The site on this target asks a binder to do two jobs at once. One part is a stretch of strand studded with arginine and lysine, which calls for negative charge placed with care. Right beside it, a helix and its neighboring loops offer methionine, isoleucine, threonine and histidine, a mostly greasy surface that calls for snug, modest side chains. A small protein has to satisfy both with very few residues.

The target is a DUF3617 family protein from Curvibacter sp. PAE-UM, and the sequence shown may be one domain of it. The binder is a 67-residue minibinder built from helices. All the structures and binding effects described here are computed inferences, not laboratory observations, so whether any of these designs really binds is unknown.

Target sequence: MLGGMAWAESGPACLYTPADLSAALGHTPQEGVASKDGLGMQLCRYVGKDSPNRKFSVRIKTKCDQQRFEIHAKTMQSISGKANKPLSGIGDGAYFSPGGTAAMRLGAQCVELSGLRVGAKRVLTEADAGQLLSLAATRLGK

Starting binder sequence: SKETLKALKEWEKNKDNLSEKEFKKYADIAAKAISEPEPSKIIKRILRKMPDEDRVMYAINKISNSQ

Structure prediction before any mutation:
């Protein structure tokens, strides 16, 4: 393992502790588990202690310029059929998508939060998304 | 296109949850469906059958990347 001590952290997308997520999710999940998804994005998955179906996920996209961010935002609107809600003062741009997803651009990275599942107990709210993305920006940008 | 509608109808016949191989196939179909006349209807039906939120977001990101 190159750099032995440099891998003490759980992963690039694991920006939150379980405690950070408790209010937004309505439960305290297990520790985030880092992975990569099938598109090569860094992924951190937080699973509910009492159900494998209660999942909250953080994705980080690299090479995410303003054009890519806007294309993804427009895609979310096309799929949901509803306008995204801009989240002022967060990163280089942020929005909440009705249905419980949210995204932010910070430099050449985009962060995407999701916790929506058909039949899920709690959907990520706009207020929760804003608080979580602000925290993510602090932990990534600083 | 008629190929997208046929694939969607066949998927609906195959029941319940998508396997790992199947969810990637239908994410690809969803990505192609974004160019159809009524893309949100077809795409929402595919996303509703995904086994979890991570597969839903995989499909959404695949659609986004196709544009």
């Amino acid at each position: 393992m190159l750099g032995g001590m440099a891998w003490a952290e759980s992963g690039p997308a694991c920006l939150y502790t379980p405690a950070d997520l408790s209010a937004a999710l309505g439960h305290t999940p297990q520790e985030g588990v880092a992975s990569k998804d099938g598109l090569g994005m860094q992924l951190c998955r937080y699973v509910g202690k009492d159900s494998p179906n209660r999942k909250f996920s953080v994705r980080i996209k690299t090479k995410c310029d303003q054009q890519r961010f806007e294309i993804h935002a427009k895609t979310m609107q096309s799929i949901s059929g509803k306008a995204n809600k801009p989240l002022s003062g967060i990163g280089d741009g942020a929005y909440f998508s009705p249905g419980g997803t949210a995204a932010m651009r910070l430099g050449a990275q985009c962060v995407e939060l999701s916790g929506l599942r058909v039949g899920a107990k709690r959907v990520l709210t706009e207020a929760d998304a804003g608080q979580l993305l602000s925290l993510a920006a602090t932990r990534l940008g600083k | 296109s008629k190929e997208t509608l046929k694939a969607l109808k066949e998927w609906e016949k195959n029941k319940d949850n998508l396997s790992e191989k199947e969810f990637k196939k239908y994410a690809d179909i969803a990505a192609k469906a974004i160019s159809e006349p009524e893309p949100s209807k077809i795409i929402k039906r595919i996303l509703r059958k995904m086994p979890d939120e991570d597969r839903v977001m995989y499909a959404i990101n695949k659609i986004s990347n196709s544009q």

In the starting model, the binder's helix 4 does most of the work. Near its beginning, D54 forms salt bridges with the target's R45 and R59, while D52, in the loop just before, pairs with the target's K55. Further along, M57 and Y58 pack on the strands and a nearby loop, and N61 hydrogen-bonds to the target's K61 and E112. I60, I63 and S64 face the target's helix. From helix 3, I43 and K44 reach the target's I79 and S80.

Each variant below is compared with the parent sequence, meaning the best design so far.

## D52L + D54E

Applied to the parent sequence, D52L + D54E is predicted to disfavor binding, and by a wide margin. In the parent, the binder's D52 makes a salt bridge with the target's K55, and D54 does the same with R45 and R59, adding a side-chain hydrogen bond to S57. For the variant, the model finds no placement it can trust, so there are no new contacts to read. Leucine has no charge to offer K55, which is probably part of the cost. Whether the longer acid at 54 also hurts can't be separated here. The parent stays the same.

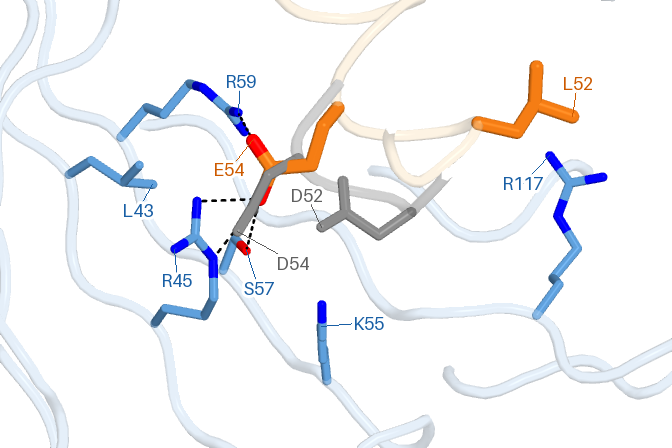
D54E and D52L on the binder, shown with the target's R45, K55, S57 and R59 among the nearby residues; the old side chains are gray, the new ones orange and the target's residues blue. Only one of the repeated predictions is pictured each time, with dashes for its possible hydrogen bonds; the description keeps to bonds found in a majority of the models.

## N61K

N61K seems to diminish predicted affinity severely. The binder's N61 sits mid-helix 4, packing on the target's M41 and hydrogen-bonding to its K61 and E112. With lysine there, the predicted complex loses its definition and no reliable contacts remain. A likely reason is charge: the mutation puts a second positive group next to the target's own K61. The parent sequence is kept.

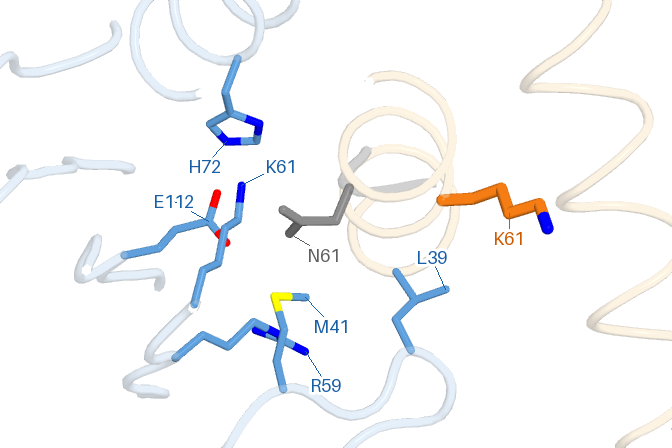
N61K laid onto the earlier design's pose, with the target's M41, K61, H72 and E112 among the residues drawn.

## K62Q + S64I

In the event of K62Q + S64I, affinity for the target will probably decrease, and sharply. The binder's K62 only grazes the target's L39, but S64 is busier: it packs on H72 and T75, its side chain hydrogen-bonds to H72, and its backbone hydrogen-bonds to R68. The variant has no dependable predicted pose. Isoleucine is larger than serine and can't hydrogen-bond through its side chain, so it may suit this close-packed spot poorly, though the two mutations were only tested together. Neither is carried forward.

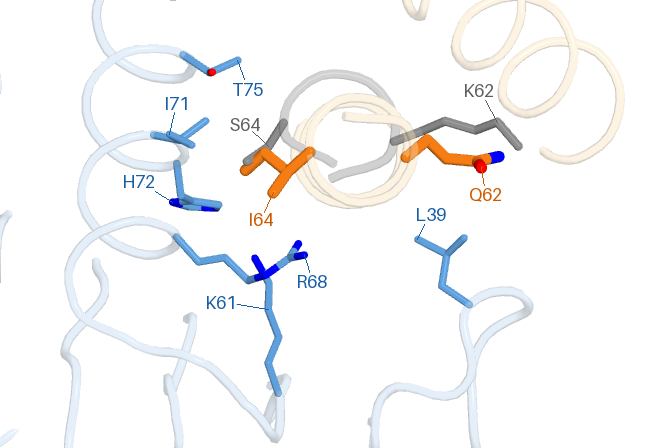
S64I and K62Q on the binder, with the target's L39, R68, H72 and T75 among the residues drawn.

## Y58W + N61Q

Honestly, the Y58W + N61Q mutant looks like a big step backward in the predictions. The binder's Y58 packs on the target's G38 and L39, next door to N61 and its hydrogen bonds to K61 and E112. Both replacements keep the general character of the original, aromatic for aromatic and amide for amide, but both are larger. The model can't settle on a way to dock the result. Extra size in a tight stretch is a plausible cause, and the pair doesn't show which residue matters more. The parent remains in place.

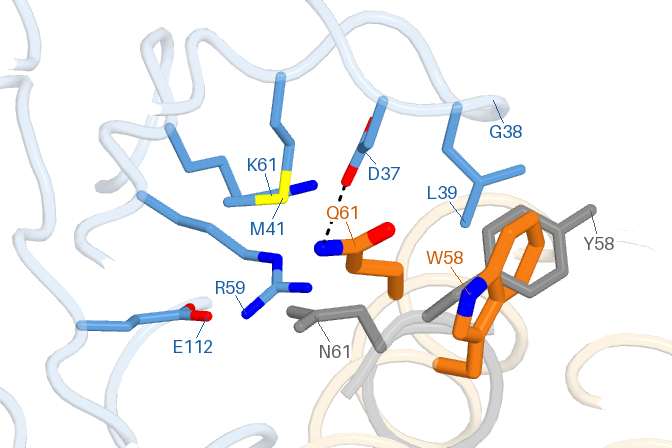
N61Q and Y58W on the binder, with the target's G38, L39, M41, K61 and E112 among the residues drawn.

## N61M

With N61M, the predicted affinity of the binder for the target falls a long way. Methionine might look like a natural partner for the target's M41, which the binder's N61 already packs against. But it can't replace the asparagine's hydrogen bonds to the target's K61 and E112, and that is the likeliest explanation for the loss. Once again, the modelled interface is too uncertain to interpret. The parent keeps N61.

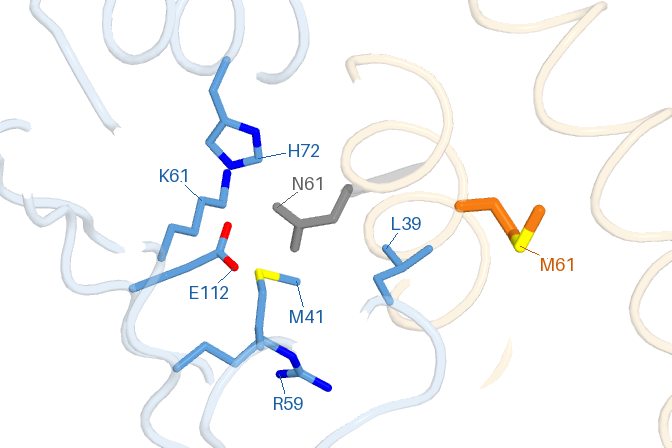
N61M laid onto the earlier design's pose, with the target's M41, K61, H72 and E112 among the residues drawn.

## P51S + E53K

P51S + E53K in the binder: likely a much poorer binder than the parent sequence, according to the predictions. P51 lies in the loop before helix 4 and has no lasting contact with the target. E53, the first residue of that helix, packs on the target's G115. The variant yields no trustworthy pose. E53K swaps a negative charge for a positive one beside a surface already rich in arginine and lysine, which may well contribute, but P51S could also matter. Both mutations are dropped.

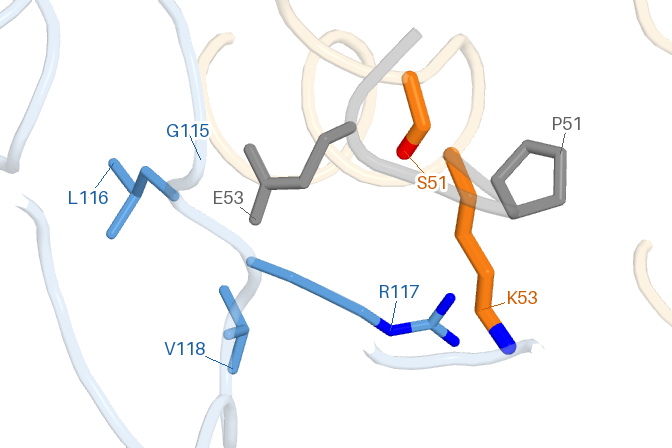
E53K and P51S laid onto the earlier design's pose, with the target's G115, L116, R117 and V118.

## D52E

Applied to the parent sequence, D52E is predicted to disfavor binding strongly. This is about as gentle as a mutation gets: the acid that pairs with the target's K55 stays an acid and simply gets longer. Even so, the predicted placement falls apart. Since the charge is unchanged, the added length is the probable culprit, which suggests that negative charge alone isn't enough at this position. D52 stays in the parent.

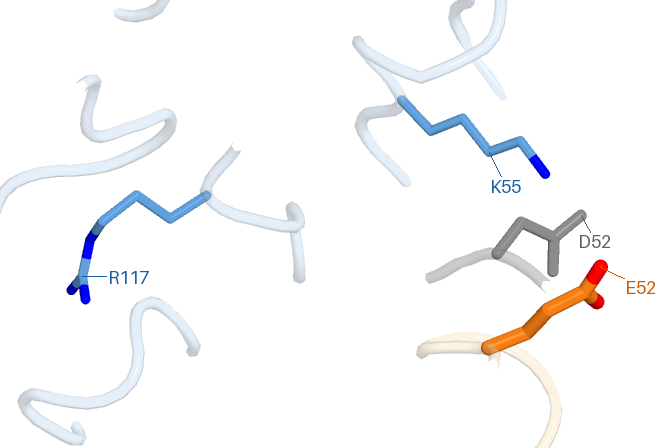
D52E on the binder, with the target's K55 and R117.

## N65D

N65D seems to enhance predicted affinity by a large margin. The binder's N65, near the end of helix 4, makes only slight contact with the target's L39 and R68. As aspartate, it forms a salt bridge with the target's K61, and this opposite-charge pairing is the most likely source of the gain.

The binder's helix 3 also changes its contacts. K44 now hydrogen-bonds to the target's S78 instead of the backbone of S80, and both K44 and L47 pack on I79, while I43 lets go of it. The contacts alone can't say how much this rearrangement contributes. N65D is carried forward, and the parent sequence now includes it.

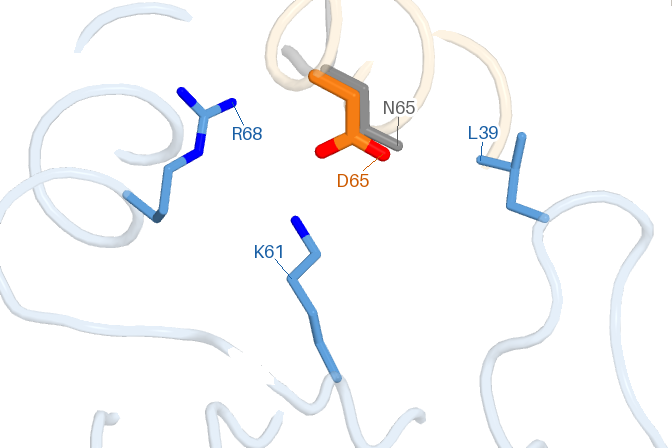
N65D on the binder, with the target's L39, K61 and R68.

## M57A

In the event of M57A, affinity for the target will probably decrease by a large amount. In the new parent, the binder's M57 packs on the target's R59, M76, E112 and S114. Alanine is much smaller and does little more than brush R59 and S114, so lost packing is a reasonable explanation in this sequence.

Helix 3 also returns to its earlier pattern, with I43 back on I79 and K44 back at S80. Whether that is a cause or a consequence is unclear. The parent keeps M57.

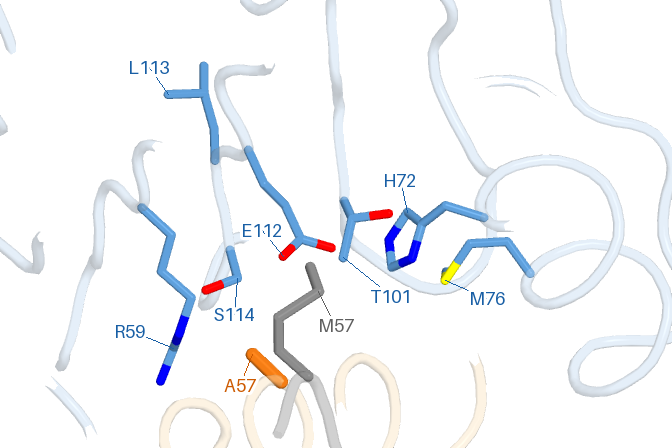
M57A on the binder, with the target's R59, M76, E112 and S114 among the residues drawn.

## K24R + D54E

Honestly, the K24R + D54E mutant looks like a large step backward by prediction. K24, on the binder's helix 2, grazes the target's G38 and does the same as arginine, so its contacts offer little explanation.

D54 changes more. As aspartate, it holds salt bridges to the target's R45, K55 and R59 and a hydrogen bond to S57. As glutamate, it keeps only the salt bridge to R45, along with the backbone hydrogen bond to R59, and packs on L43. The longer side chain seems to serve this basic cluster less well, although the mutations came as a pair. The parent is unchanged.

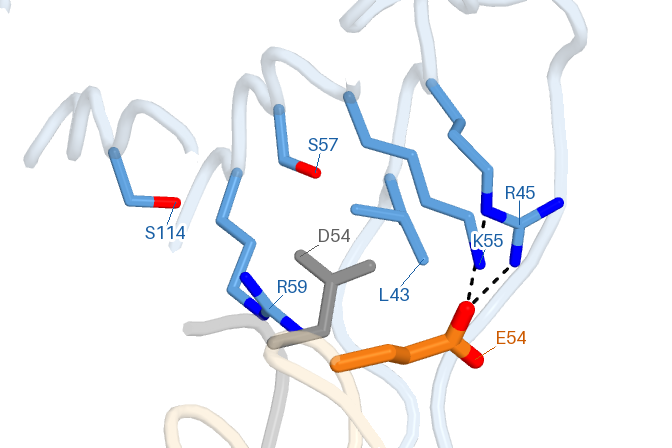
D54E on the binder, with the target's L43, R45, K55, S57 and R59 among the residues drawn.

## M57F

With M57F, the predicted affinity of the binder for the target falls steeply. Phenylalanine keeps the greasy character of the binder's M57, which touches the target's R59, M76, E112 and S114, but replaces a flexible chain with a rigid, bulky ring. The model no longer commits to a pose. The ring may simply not fit where methionine can bend, though without clear contacts that remains a guess. M57 stays.

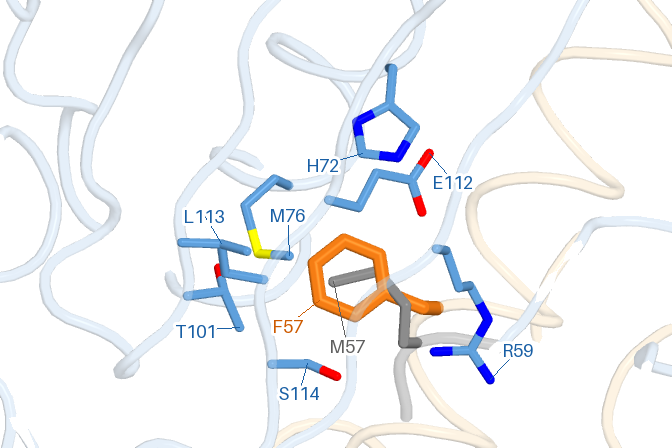
M57F on the binder, with the target's R59, M76, E112 and S114 among the residues drawn.

## E53P + M57A

E53P + M57A in the binder: likely a better binder than the parent sequence, with a plain predicted gain. The binder's E53 had been packing on the target's V118 and hydrogen-bonding to the backbone of G115. Proline gives up that hydrogen bond and packs on G115. A57 keeps contact with the target's R59 but loses M76, E112 and S114.

On paper, that is fewer contacts, so they don't explain the improvement. M57A alone was predicted to be harmful, which means its effect depends on what sits at position 53. Proline's rigidity at the start of the helix may help, but E53P wasn't tested alone. Both mutations join N65D in the parent.

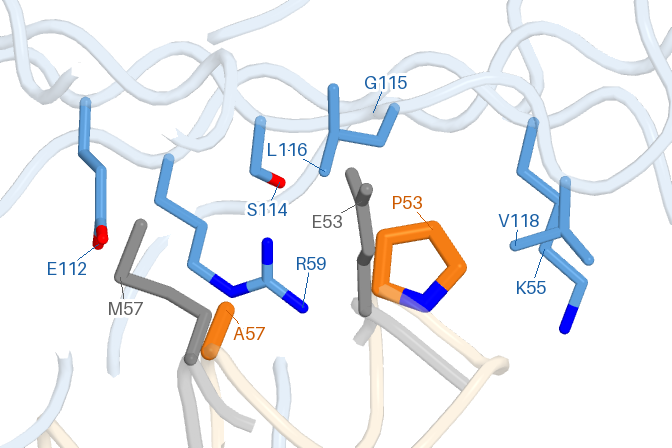
M57A and E53P on the binder, with the target's R59, E112, S114, G115 and V118 among the residues drawn.

## P53E + I63W

Applied to the parent sequence, P53E + I63W is predicted to disfavor binding heavily. The restored E53 packs on the target's L116 and hydrogen-bonds to the backbone of R117, so it isn't short of contacts. W63, however, has no stable contact, where the binder's I63 had packed on the target's T75. S64 loses T75 too, while I60 gains it.

Tryptophan's bulk is a likely problem, but not necessarily the only one. P53E on its own would recreate the earlier M57A variant, already predicted to be poor. The parent keeps P53 and I63.

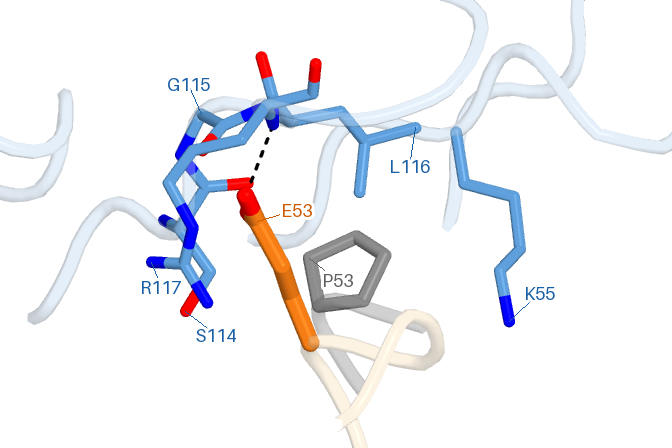
P53E on the binder, with the target's K55, S114, G115, L116 and R117.

## L47T + S64A

L47T + S64A seems to diminish predicted affinity substantially. On the binder's helix 3, T47 still packs on the target's I79, but threonine is smaller and more polar than leucine, a weaker match for a greasy partner. On helix 4, A64 keeps its backbone hydrogen bond to R68 and its packing on T75, but loses H72. The neighboring R48 also loses its hydrogen bonds to the backbone of the target's S78 and I79. The loss can't be divided between the two mutations, and neither is kept.

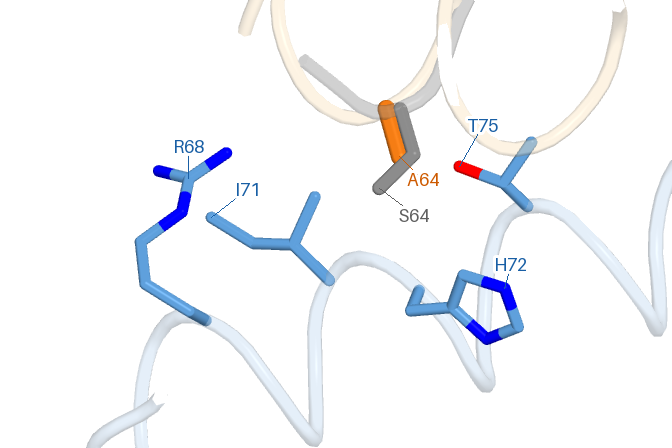
S64A on the binder, with the target's R68, I71, H72 and T75.

## D16N

In the event of D16N, affinity for the target will probably stay put. D16 sits in a binder loop with no lasting target contact, and N16 is in the same position. Removing a charge this far from the interface would be expected to matter little. With no predicted advantage, the mutation isn't carried forward.

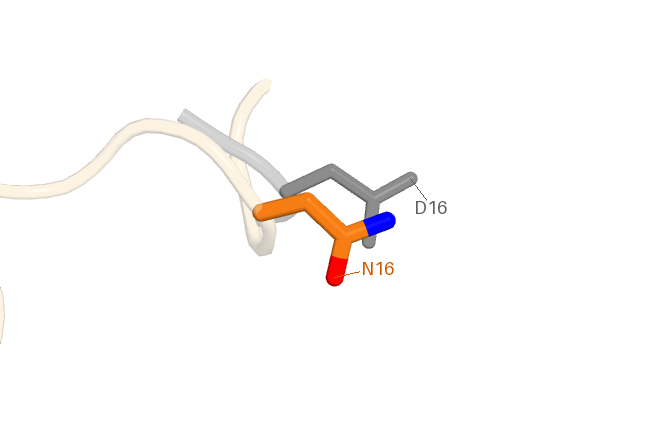
D16N on the binder, with no target residue close enough to be drawn.

## D54W

Honestly, the D54W mutant looks like a major step backward in the predictions. The binder's D54 is the acid among the target's R45, K55 and R59, with a hydrogen bond to S57 as well. Tryptophan brings a large ring and no negative charge, and the model can't place the complex with any assurance. Losing the charge is probably central to this. The parent keeps D54.

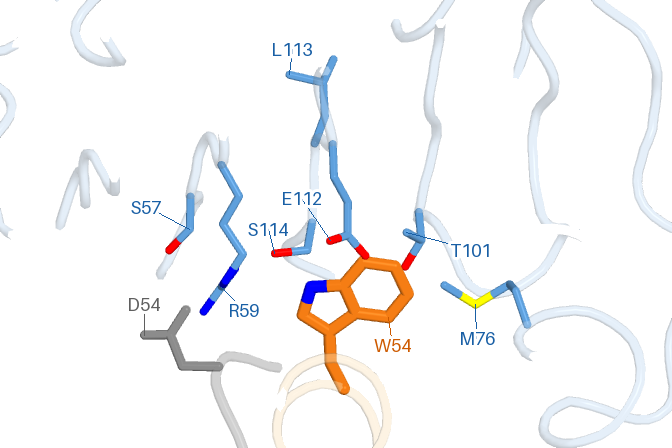
D54W laid onto the earlier design's pose, with the target's S57, R59, E112 and S114 among the residues drawn.

## K24S

With K24S, the predicted affinity of the binder for the target stays where it was. The binder's K24 had only a faint contact with the target's G38, and serine has none. K62 also stops packing on the target's L39, with no visible penalty. Position 24 seems to lie at the edge of the interface, where trimming a side chain costs little. The parent sequence still carries K24.

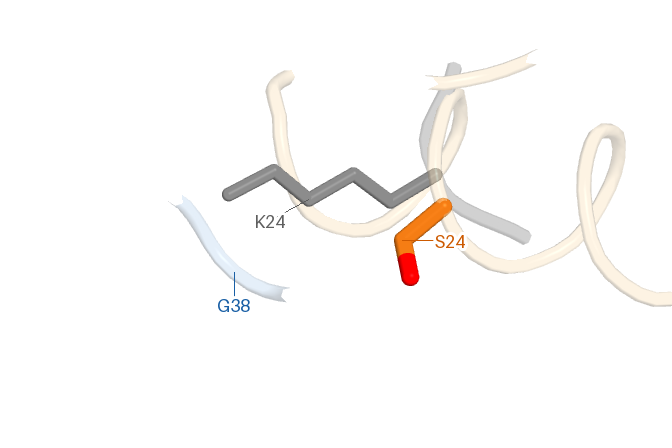
K24S on the binder, with the target's G38.

## K44V + D54Y

K44V + D54Y in the binder: likely a poorer binder than the parent sequence, by a plain margin. V44 still packs on the target's I79 but loses the hydrogen bond to S78. Y54 is far from idle, packing on the target's L43, R45 and R59 and hydrogen-bonding to R45, with a backbone hydrogen bond to R59.

What it can't do is form the salt bridges that D54 makes with R45, K55 and R59, and that probably outweighs the new packing. Elsewhere, R48 loses its hydrogen bond to the backbone of S78, and A57 loses R59. The share due to K44V is unknown. The parent stands.

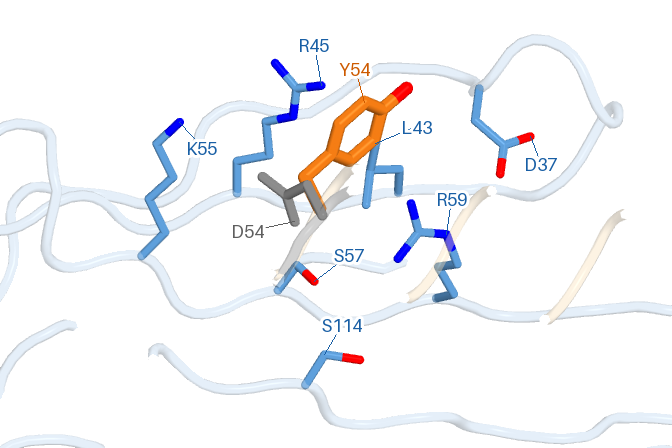
D54Y on the binder, with the target's L43, R45, K55, S57 and R59 among the residues drawn.

## D54T + I63K

Applied to the parent sequence, D54T + I63K is predicted to disfavor binding by a wide margin. Threonine removes the negative charge facing the target's R45, K55 and R59. Lysine puts a positive charge where the binder's I63 had packed on T75. Both changes add to the positive character of an interface whose target side is already basic, a plausible reason for the loss. The predicted pose is too unsettled to assign blame. Neither mutation is kept.

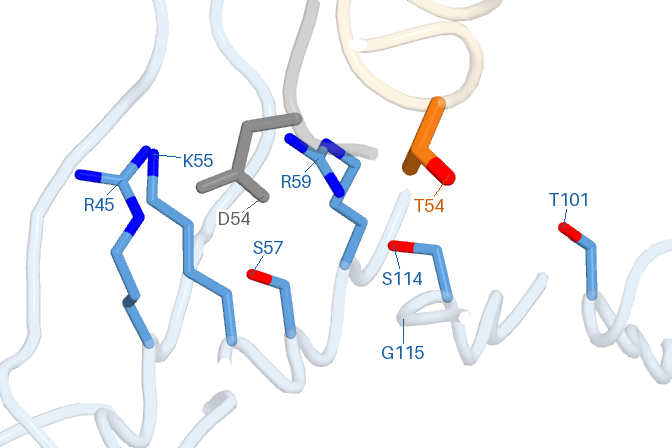
D54T laid onto the earlier design's pose, with the target's R45, K55, S57 and R59 among the residues drawn.

## The best design

The overall best is the starting sequence with N65D + E53P + M57A, predicted to be far better than the start.

Final binder sequence: SKETLKALKEWEKNKDNLSEKEFKKYADIAAKAISEPEPSKIIKRILRKMPDPDRVAYAINKISDSQ

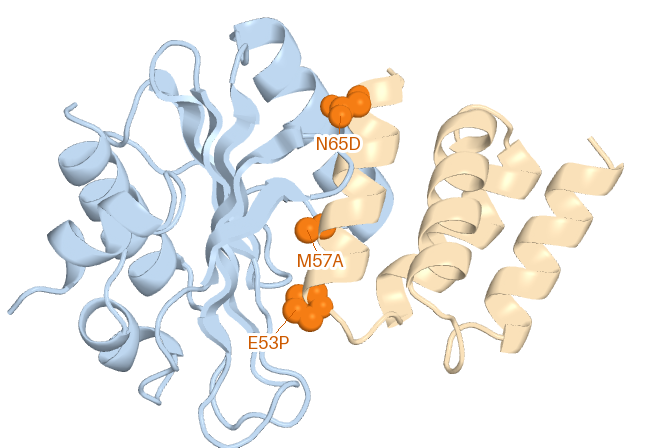
The whole final complex, with the target in pale blue, the binder in pale orange and the side chains that differ from the start as orange spheres.

## What this target wants from a binder

The predictions favor short acids facing the target's basic strands. At binder position 54, aspartate reaches R45, K55 and R59 together, and glutamate, threonine, tyrosine and tryptophan all came out worse, though only tryptophan was tested alone. At position 52, aspartate is favored opposite K55, and even glutamate was predicted to be costly. At position 65, aspartate pairs with K61 and brought a large predicted gain.

Position 61 favors asparagine, compact and able to hydrogen-bond to the target while packing on M41. Lysine and methionine each failed there alone in the predictions, as did glutamine alongside Y58W.

Toward the target's helix, modest side chains look best: isoleucine at 63, serine at 64 and leucine at 47. The evidence is softer here, because every mutation at these positions was paired with another. The same caution applies to keeping tyrosine at 58 and lysine at 44.

Positions 53 and 57 should be considered together. Proline with alanine is favored, while alanine at 57 with glutamate at 53 is not. Positions 16 and 24 appear tolerant and offer little to gain.

Above all, the predictions advise against adding positive charge near the basic strands, giving up the acids that face them, or forcing bulk into the tightly packed face of helix 4.